# Shaping a minibinder for a MarR family regulator

The target is a bacterial MarR family transcriptional regulator.

Target sequence: MKRKTDHPPEIEPIQDKSRVEPPTATQAAAKEPVLAVMRELVRTYQAFYTYDEEHIRQLGLTVPQFDVICTLGNTPGMMMGQIAEKTLVTKGTLTGIVDRLEKKGLVRREVPPDNRRCFIVVLTVDGERVFEEVFPAHIAYMKERLSSLSHEEMQYIQRSLIRLREFF

Starting binder: MPETYQERVARQARKAVEELIEEGLLAETKTPDGDVEAKEKTDEDGNTYYVYTFYPKDGSPPASVFHLPPGGPYASPPPRLR

Predicted complex (target, then binder):
Amino acid sequence: MKRKTDHPPEIEPIQDKSRVEPPTATQAAAKEPVLAVMRELVRTYQAFYTYDEEHIRQLGLTVPQFDVICTLGNTPGMMMGQIAEKTLVTKGTLTGIVDRLEKKGLVRREVPPDNRRCFIVVLTVDGERVFEEVFPAHIAYMKERLSSLSHEEMQYIQRSLIRLREFF
Amino acid sequence: MPETYQERVARQARKAVEELIEEGLLAETKTPDGDVEAKEKTDEDGNTYYVYTFYPKDGSPPASVFHLPPGGPYASPPPRLR
């Protein structure tokens, strides 16, 4: 049904207290520009993780295992707390990941000569061989997906992400 | 026979020297015969690097080299900001 507006209004105006209800707190929060920025960060990470995991799985590793191996690569070894600080692996799950890598013969635990109260985790000879193979191959795999980005575009993206990280 | 801690530190230190020579940042030189110490440090940009210090058996002064391990995409330290 169409309403015609050529009819003059009544002699009394519609009450001036009519108004749109204000948005709820959740509606207002949902419109904040900061939420859109944070959602895009999460979506970007998820897309990267999906692409990243596919190649890592083909290399015979889980993402956490790969993260630990690459963190230990070209180092003399480090304590579990240091590994947790340098990876996305939480301290609570790190022991199981190291146990699995040790069963694969890729890492081992040792007590440093100057600190008998703790141990470090080190790559074995086989673990270093795996690192030397998988790290360059995986970087090439990432480079292939991003090959259309110019150096300037990569720098802009990097600077924007660094700026954002500083707030946390 | 598994590599001892000292053998691993010496190997990593020699690798660091070889990389610097290959990059032209160090003239070809013989690594001193003696103990090597490794220390982890953090630069101004938050990057973790290792300082390998050679302590020659002949009593010559200690010498050091610096090595920035590559890390993976999850392990990279943040770049420095001012």

All structures and outcomes here are computed predictions, with no laboratory measurement behind them.

## Helix 1 and the end of strand 3

The first variant pairs Y5F with R8E in the binder's helix 1, and the modelled interaction gets much weaker. Originally, Y5 rests against target P113 and I120. R8 contacts target P76 and V122, hydrogen-bonds to the P76 backbone and forms a salt bridge with E110, although it lies near the target's positive R108. The variant cannot be placed reliably. Repulsion between the new glutamate and target E110 is plausible, but Y5F may also contribute.

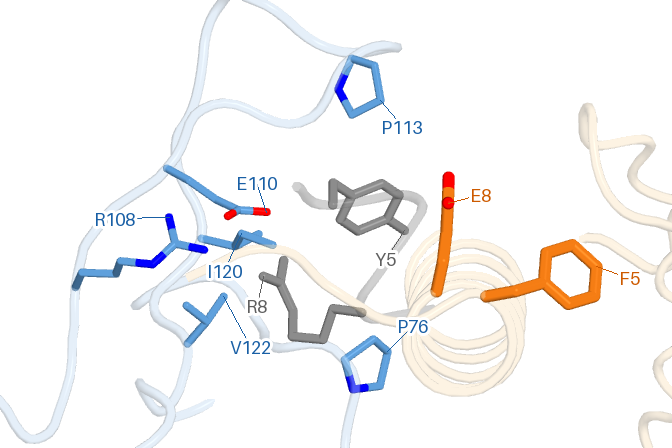
R8E and Y5F overlaid on the earlier pose near target P76, E110 and P113, with old side chains gray, new ones orange and target residues blue. Only one of the repeated predictions is pictured each time, with dashes for its possible hydrogen bonds; the text goes by what most predictions agree on, which may be fewer bonds.

R8L alone also weakens the predicted interaction greatly, leaving no dependable pose. Leucine cannot reproduce arginine's salt bridge or hydrogen bond, which the starting design appears to need. That design remains the template, the best so far and the basis for each new variant.

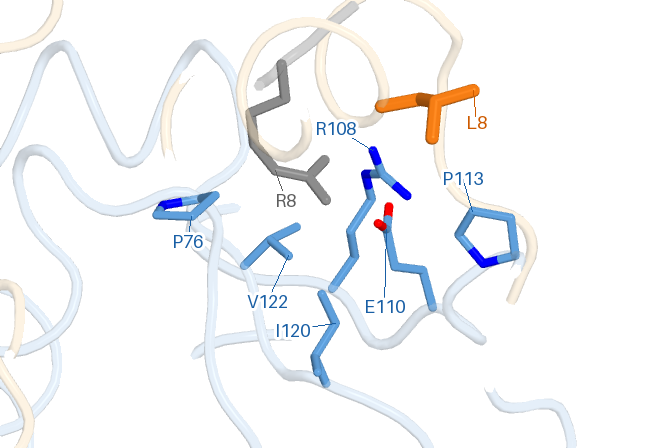
R8L overlaid on the earlier pose, beside target P76, R108, E110 and V122.

With F66P in strand 3 and L68F in the following loop, the modelled interaction gets stronger, and both mutations enter the template. Neither position holds a steady target contact before or after. Elsewhere, binder K15 gains a salt bridge to target E128, while binder Y5 leaves target I120 and binder E40 loses its bridge to target K86. These contacts do not readily explain the gain.

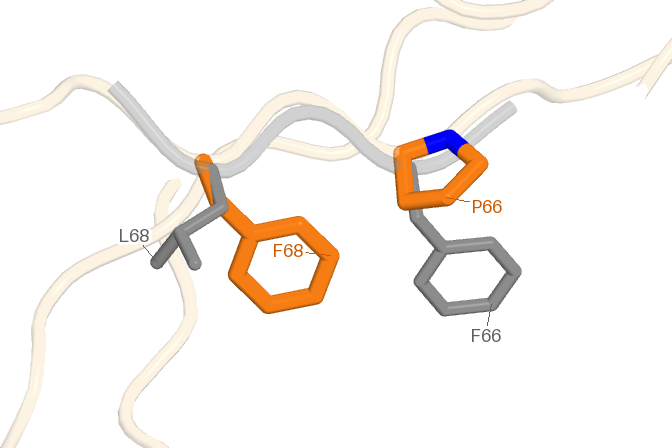
F66P and L68F, with no target residue near enough to be drawn.

R8I makes the new template's predicted interaction far weaker, again without a reliable pose. Isoleucine could in principle cover target P76 and V122, but this template still seems to depend on arginine's polar contacts.

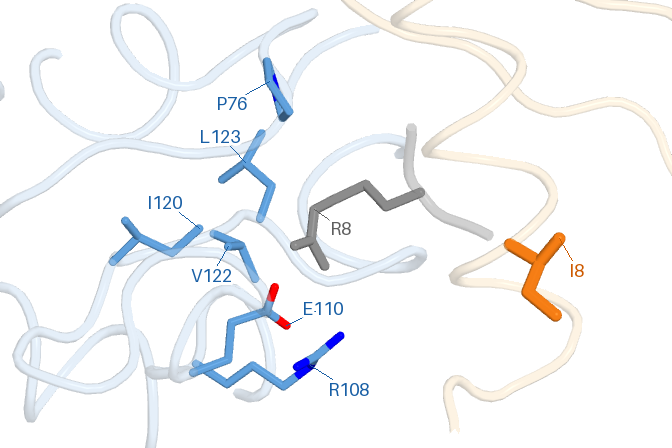
R8I overlaid on the earlier pose, near target P76, E110 and V122.

R11K, further along helix 1, weakens the modelled interaction. Arginine only grazes target E128, whereas lysine forms a salt bridge with it. However, binder Q12 and K15 both lose their bonds to that glutamate, so the new bridge may cost more than it supplies.

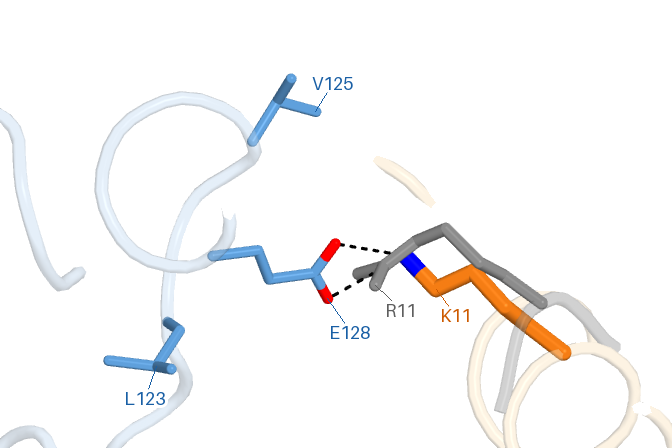
R11K beside target L123, V125 and E128.

## The loop after strand 3, with the helix and strands

The loop mutation Y74F leaves the predicted interaction much weaker. Tyrosine nestles among target F48, D52, V63, D67 and L88 and hydrogen-bonds to D52. Phenylalanine loses that bond along with the V63 and L88 contacts, suggesting that the hydroxyl also helps seat the ring.

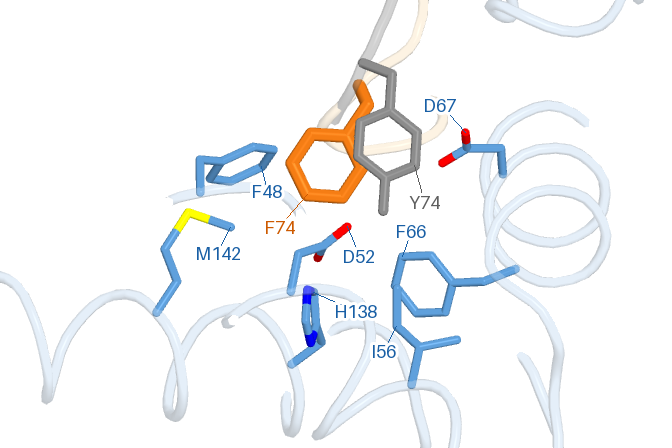
Y74F among target F48, D52, F66 and D67.

Combining R8Q in the helix with G71V in the loop sharply weakens the modelled interaction, and no trustworthy pose emerges. Glutamine lacks the charge that pairs R8 with target E110. Valine adds bulk where glycine skims target C70, T71 and F135. Either could be responsible.

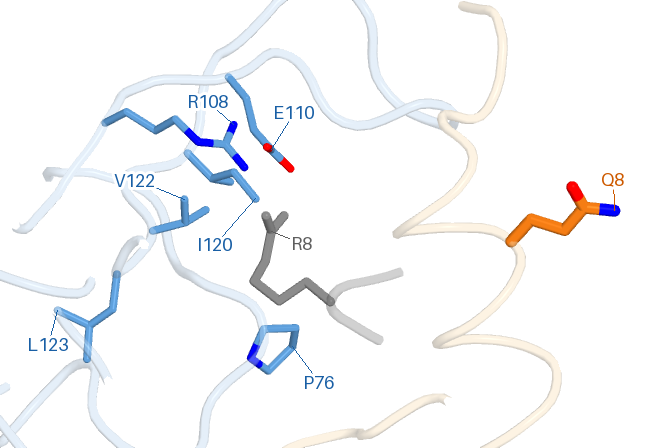
R8Q overlaid on the earlier pose, near target P76, R108 and E110.

Y5F, E40A and Y74F together give a far weaker predicted interaction. The variant has no reliable placement, and it lacks the groups with which binder E40, in strand 1, bonds to target Q82 and binder Y74 to target D52. Since Y74F is very costly alone, the result says little about the other mutations.

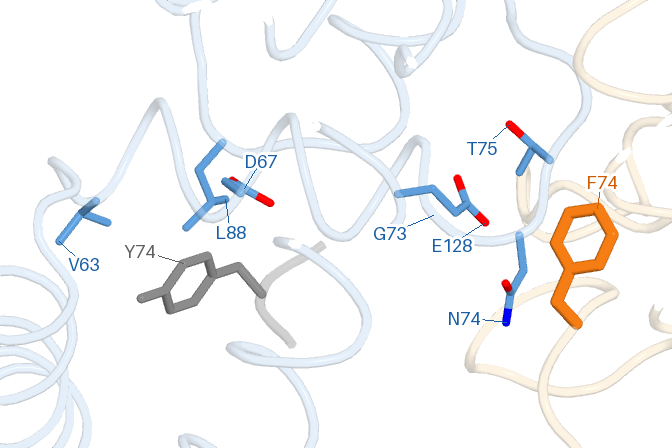
Y74F overlaid on the earlier pose, with target V63, D67 and L88.

When E40P in strand 1 accompanies Y50V in strand 2, the modelled interaction gets much weaker. Proline gives up the hydrogen bond to target Q82, and valine merely brushes target P76, where tyrosine covers both T75 and P76. Binder Q12 and K15 also lose their bonds to target E128. Reduced packing and a strand distorted by proline are both possible causes.

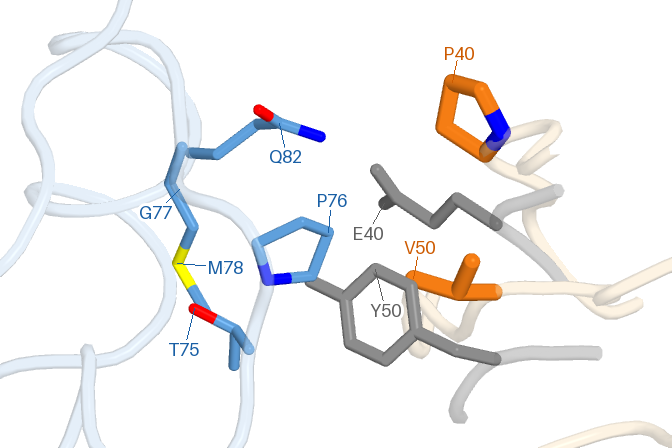
Y50V and E40P near target T75, P76 and Q82.

Back in the loop, P70G weakens the predicted interaction. Proline lies against the aromatic rings of target F131 and F135; glycine instead makes a backbone hydrogen bond to target G73. Neighboring binder P69 and P73 change contacts too. The new bond apparently cannot replace proline's nonpolar surface and rigidity.

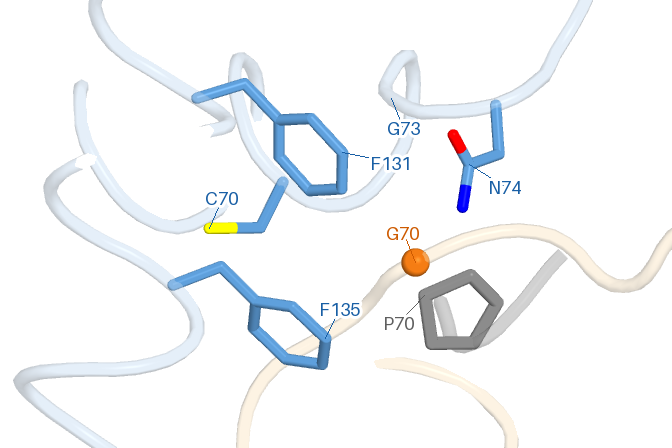
P70G beside target G73, F131 and F135.

## The surface around target N74 to P76

Q12L in helix 1 strengthens the modelled interaction and joins the template. Glutamine contacts target N74 and T75 and hydrogen-bonds to the T75 backbone and E128. Leucine surrenders those bonds but extends the packing to target P76, while binder K15 loses its polar links to target N74 and E128. A nonpolar fit against the proline ring seems to outweigh these losses.

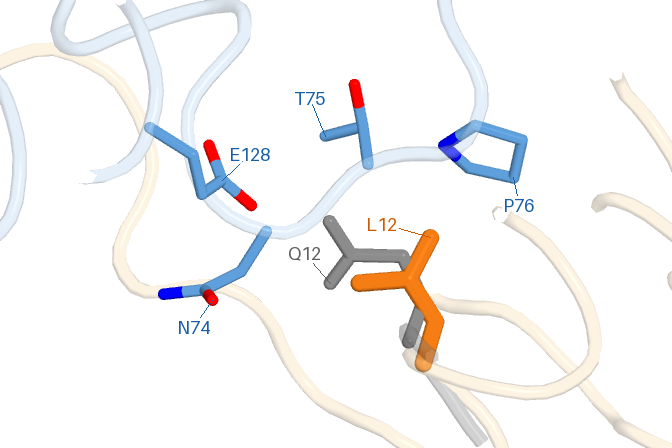
Q12L with target N74, T75, P76 and E128.

Next come R8L and V9L in the helix with K30F in a loop: the predicted interaction gets stronger, and all three are carried forward. L8 retains contact with target P76 and V122, shedding arginine's polar bonds and its charge near target R108. L9 lightly touches target P76, and F30 has no steady partner.

Binder Y5 now hydrogen-bonds to the target's P76 backbone and leans on E110, perhaps taking over part of arginine's role. No single mutation can be credited, but the contrast with R8L in the starting design shows how much the surrounding sequence matters.

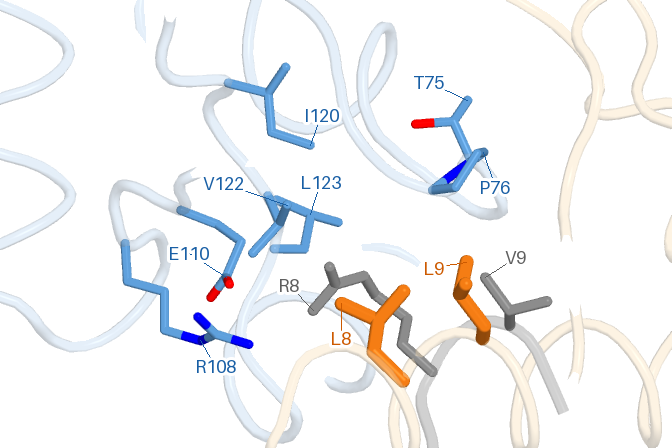
R8L and V9L near target P76, R108, E110 and V122.

H67Q in strand 3 leaves the modelled interaction essentially unchanged, so the template keeps histidine. Both side chains sit against target N74. Glutamine adds a hydrogen bond to that residue's backbone, possibly offset by binder L12 losing contact with target T75.

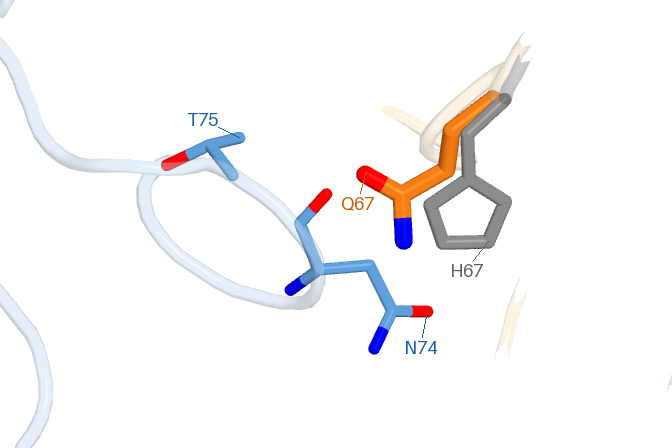
H67Q beside target N74 and T75.

## Across the interface, from target D52 to E128

With Y74R in the loop, the predicted interaction gets weaker. Arginine forms salt bridges with target D52 and D67 but abandons tyrosine's contacts with target F48, V63, F66 and L88. Taken with Y74F, this suggests that the site needs nonpolar packing and a polar partner for D52 together.

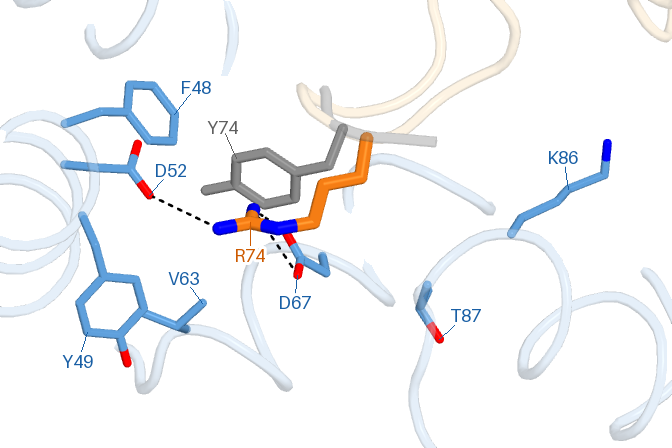
Y74R among target F48, D52, V63 and D67.

R11H in the helix yields a weaker modelled interaction. Arginine's glancing contacts with target L123, T124, V125 and E128 disappear, and binder L8 slips off target P76 as L9 settles onto it. As with R11K, the cost may come through neighboring residues.

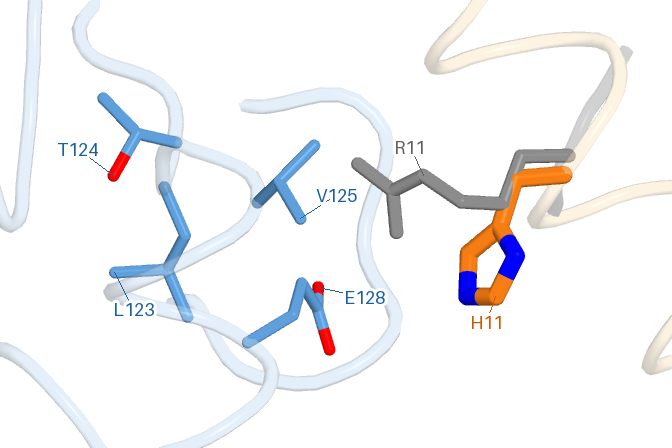
R11H near target L123, T124, V125 and E128.

After T48W in strand 2 and A75Y in the loop, predicted strength is about the same, and neither is kept. W48 exchanges a hydrogen bond to target K86 for packing against target T71, M78 and K86. Y75 retains alanine's contact with target K86 but loses T87. Binder E40 regains its bridge to target K86 while binder L8 leaves target P76, so gains and losses may cancel.

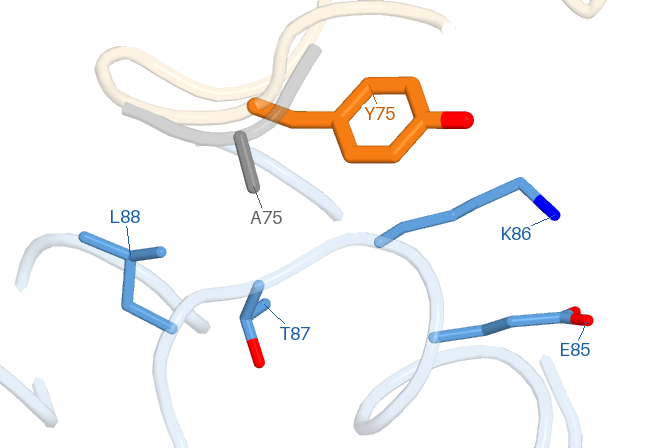
A75Y beside target E85, K86, T87 and L88.

L12Y in helix 1 weakens the modelled interaction. Tyrosine still touches target N74 and T75 and hydrogen-bonds to E128, but misses P76. Glutamine makes a similar trade, supporting the inference that this position gains more from P76 than from E128.

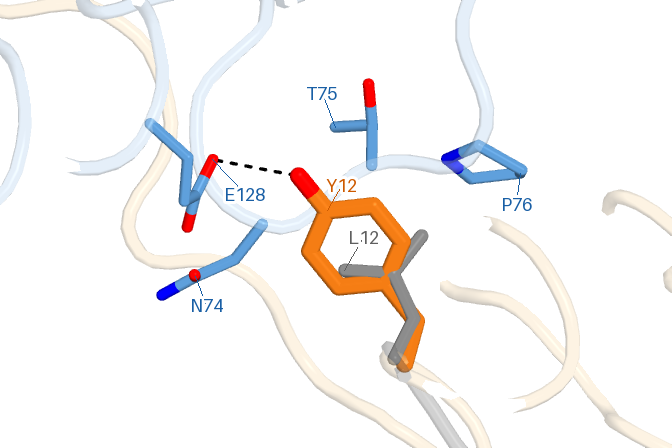
L12Y with target N74, T75, P76 and E128.

## The whole interface

The best design carries R8L, V9L, Q12L, K30F, F66P and L68F. Its interface is confidently predicted, and its modelled interaction is far stronger than the starting design's.

Final binder: MPETYQELLARLARKAVEELIEEGLLAETFTPDGDVEAKEKTDEDGNTYYVYTFYPKDGSPPASVPHFPPGGPYASPPPRLR

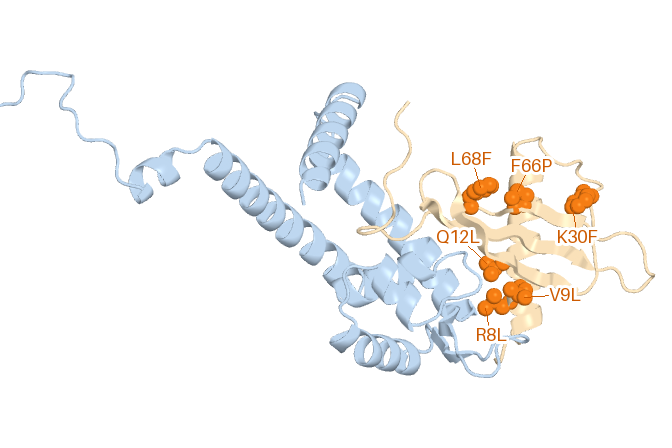
The final complex, with the target pale blue, the binder pale orange and side chains that differ from the start as orange spheres.

The predictions favor a binder that surrounds target N74 to P76, with leucine at binder position 12 and probably a large ring at 50, although Y50 is changed only alongside E40. Leucine suits binder position 8 in the final sequence, where Y5 bonds to the target's P76 backbone; every replacement of R8 in the earlier templates accompanies a large predicted loss. Binder P66 and F68 are favored as a pair despite having no steady target contact.

In the binder's loop, the predictions favor proline at 70 against target F131 and F135, and tyrosine at 74 to provide both a ring and a hydrogen bond to target D52. They disfavor phenylalanine or arginine at binder position 74, glycine at 70, lysine or histidine at 11, and giving up packing at 12 for a bond to target E128.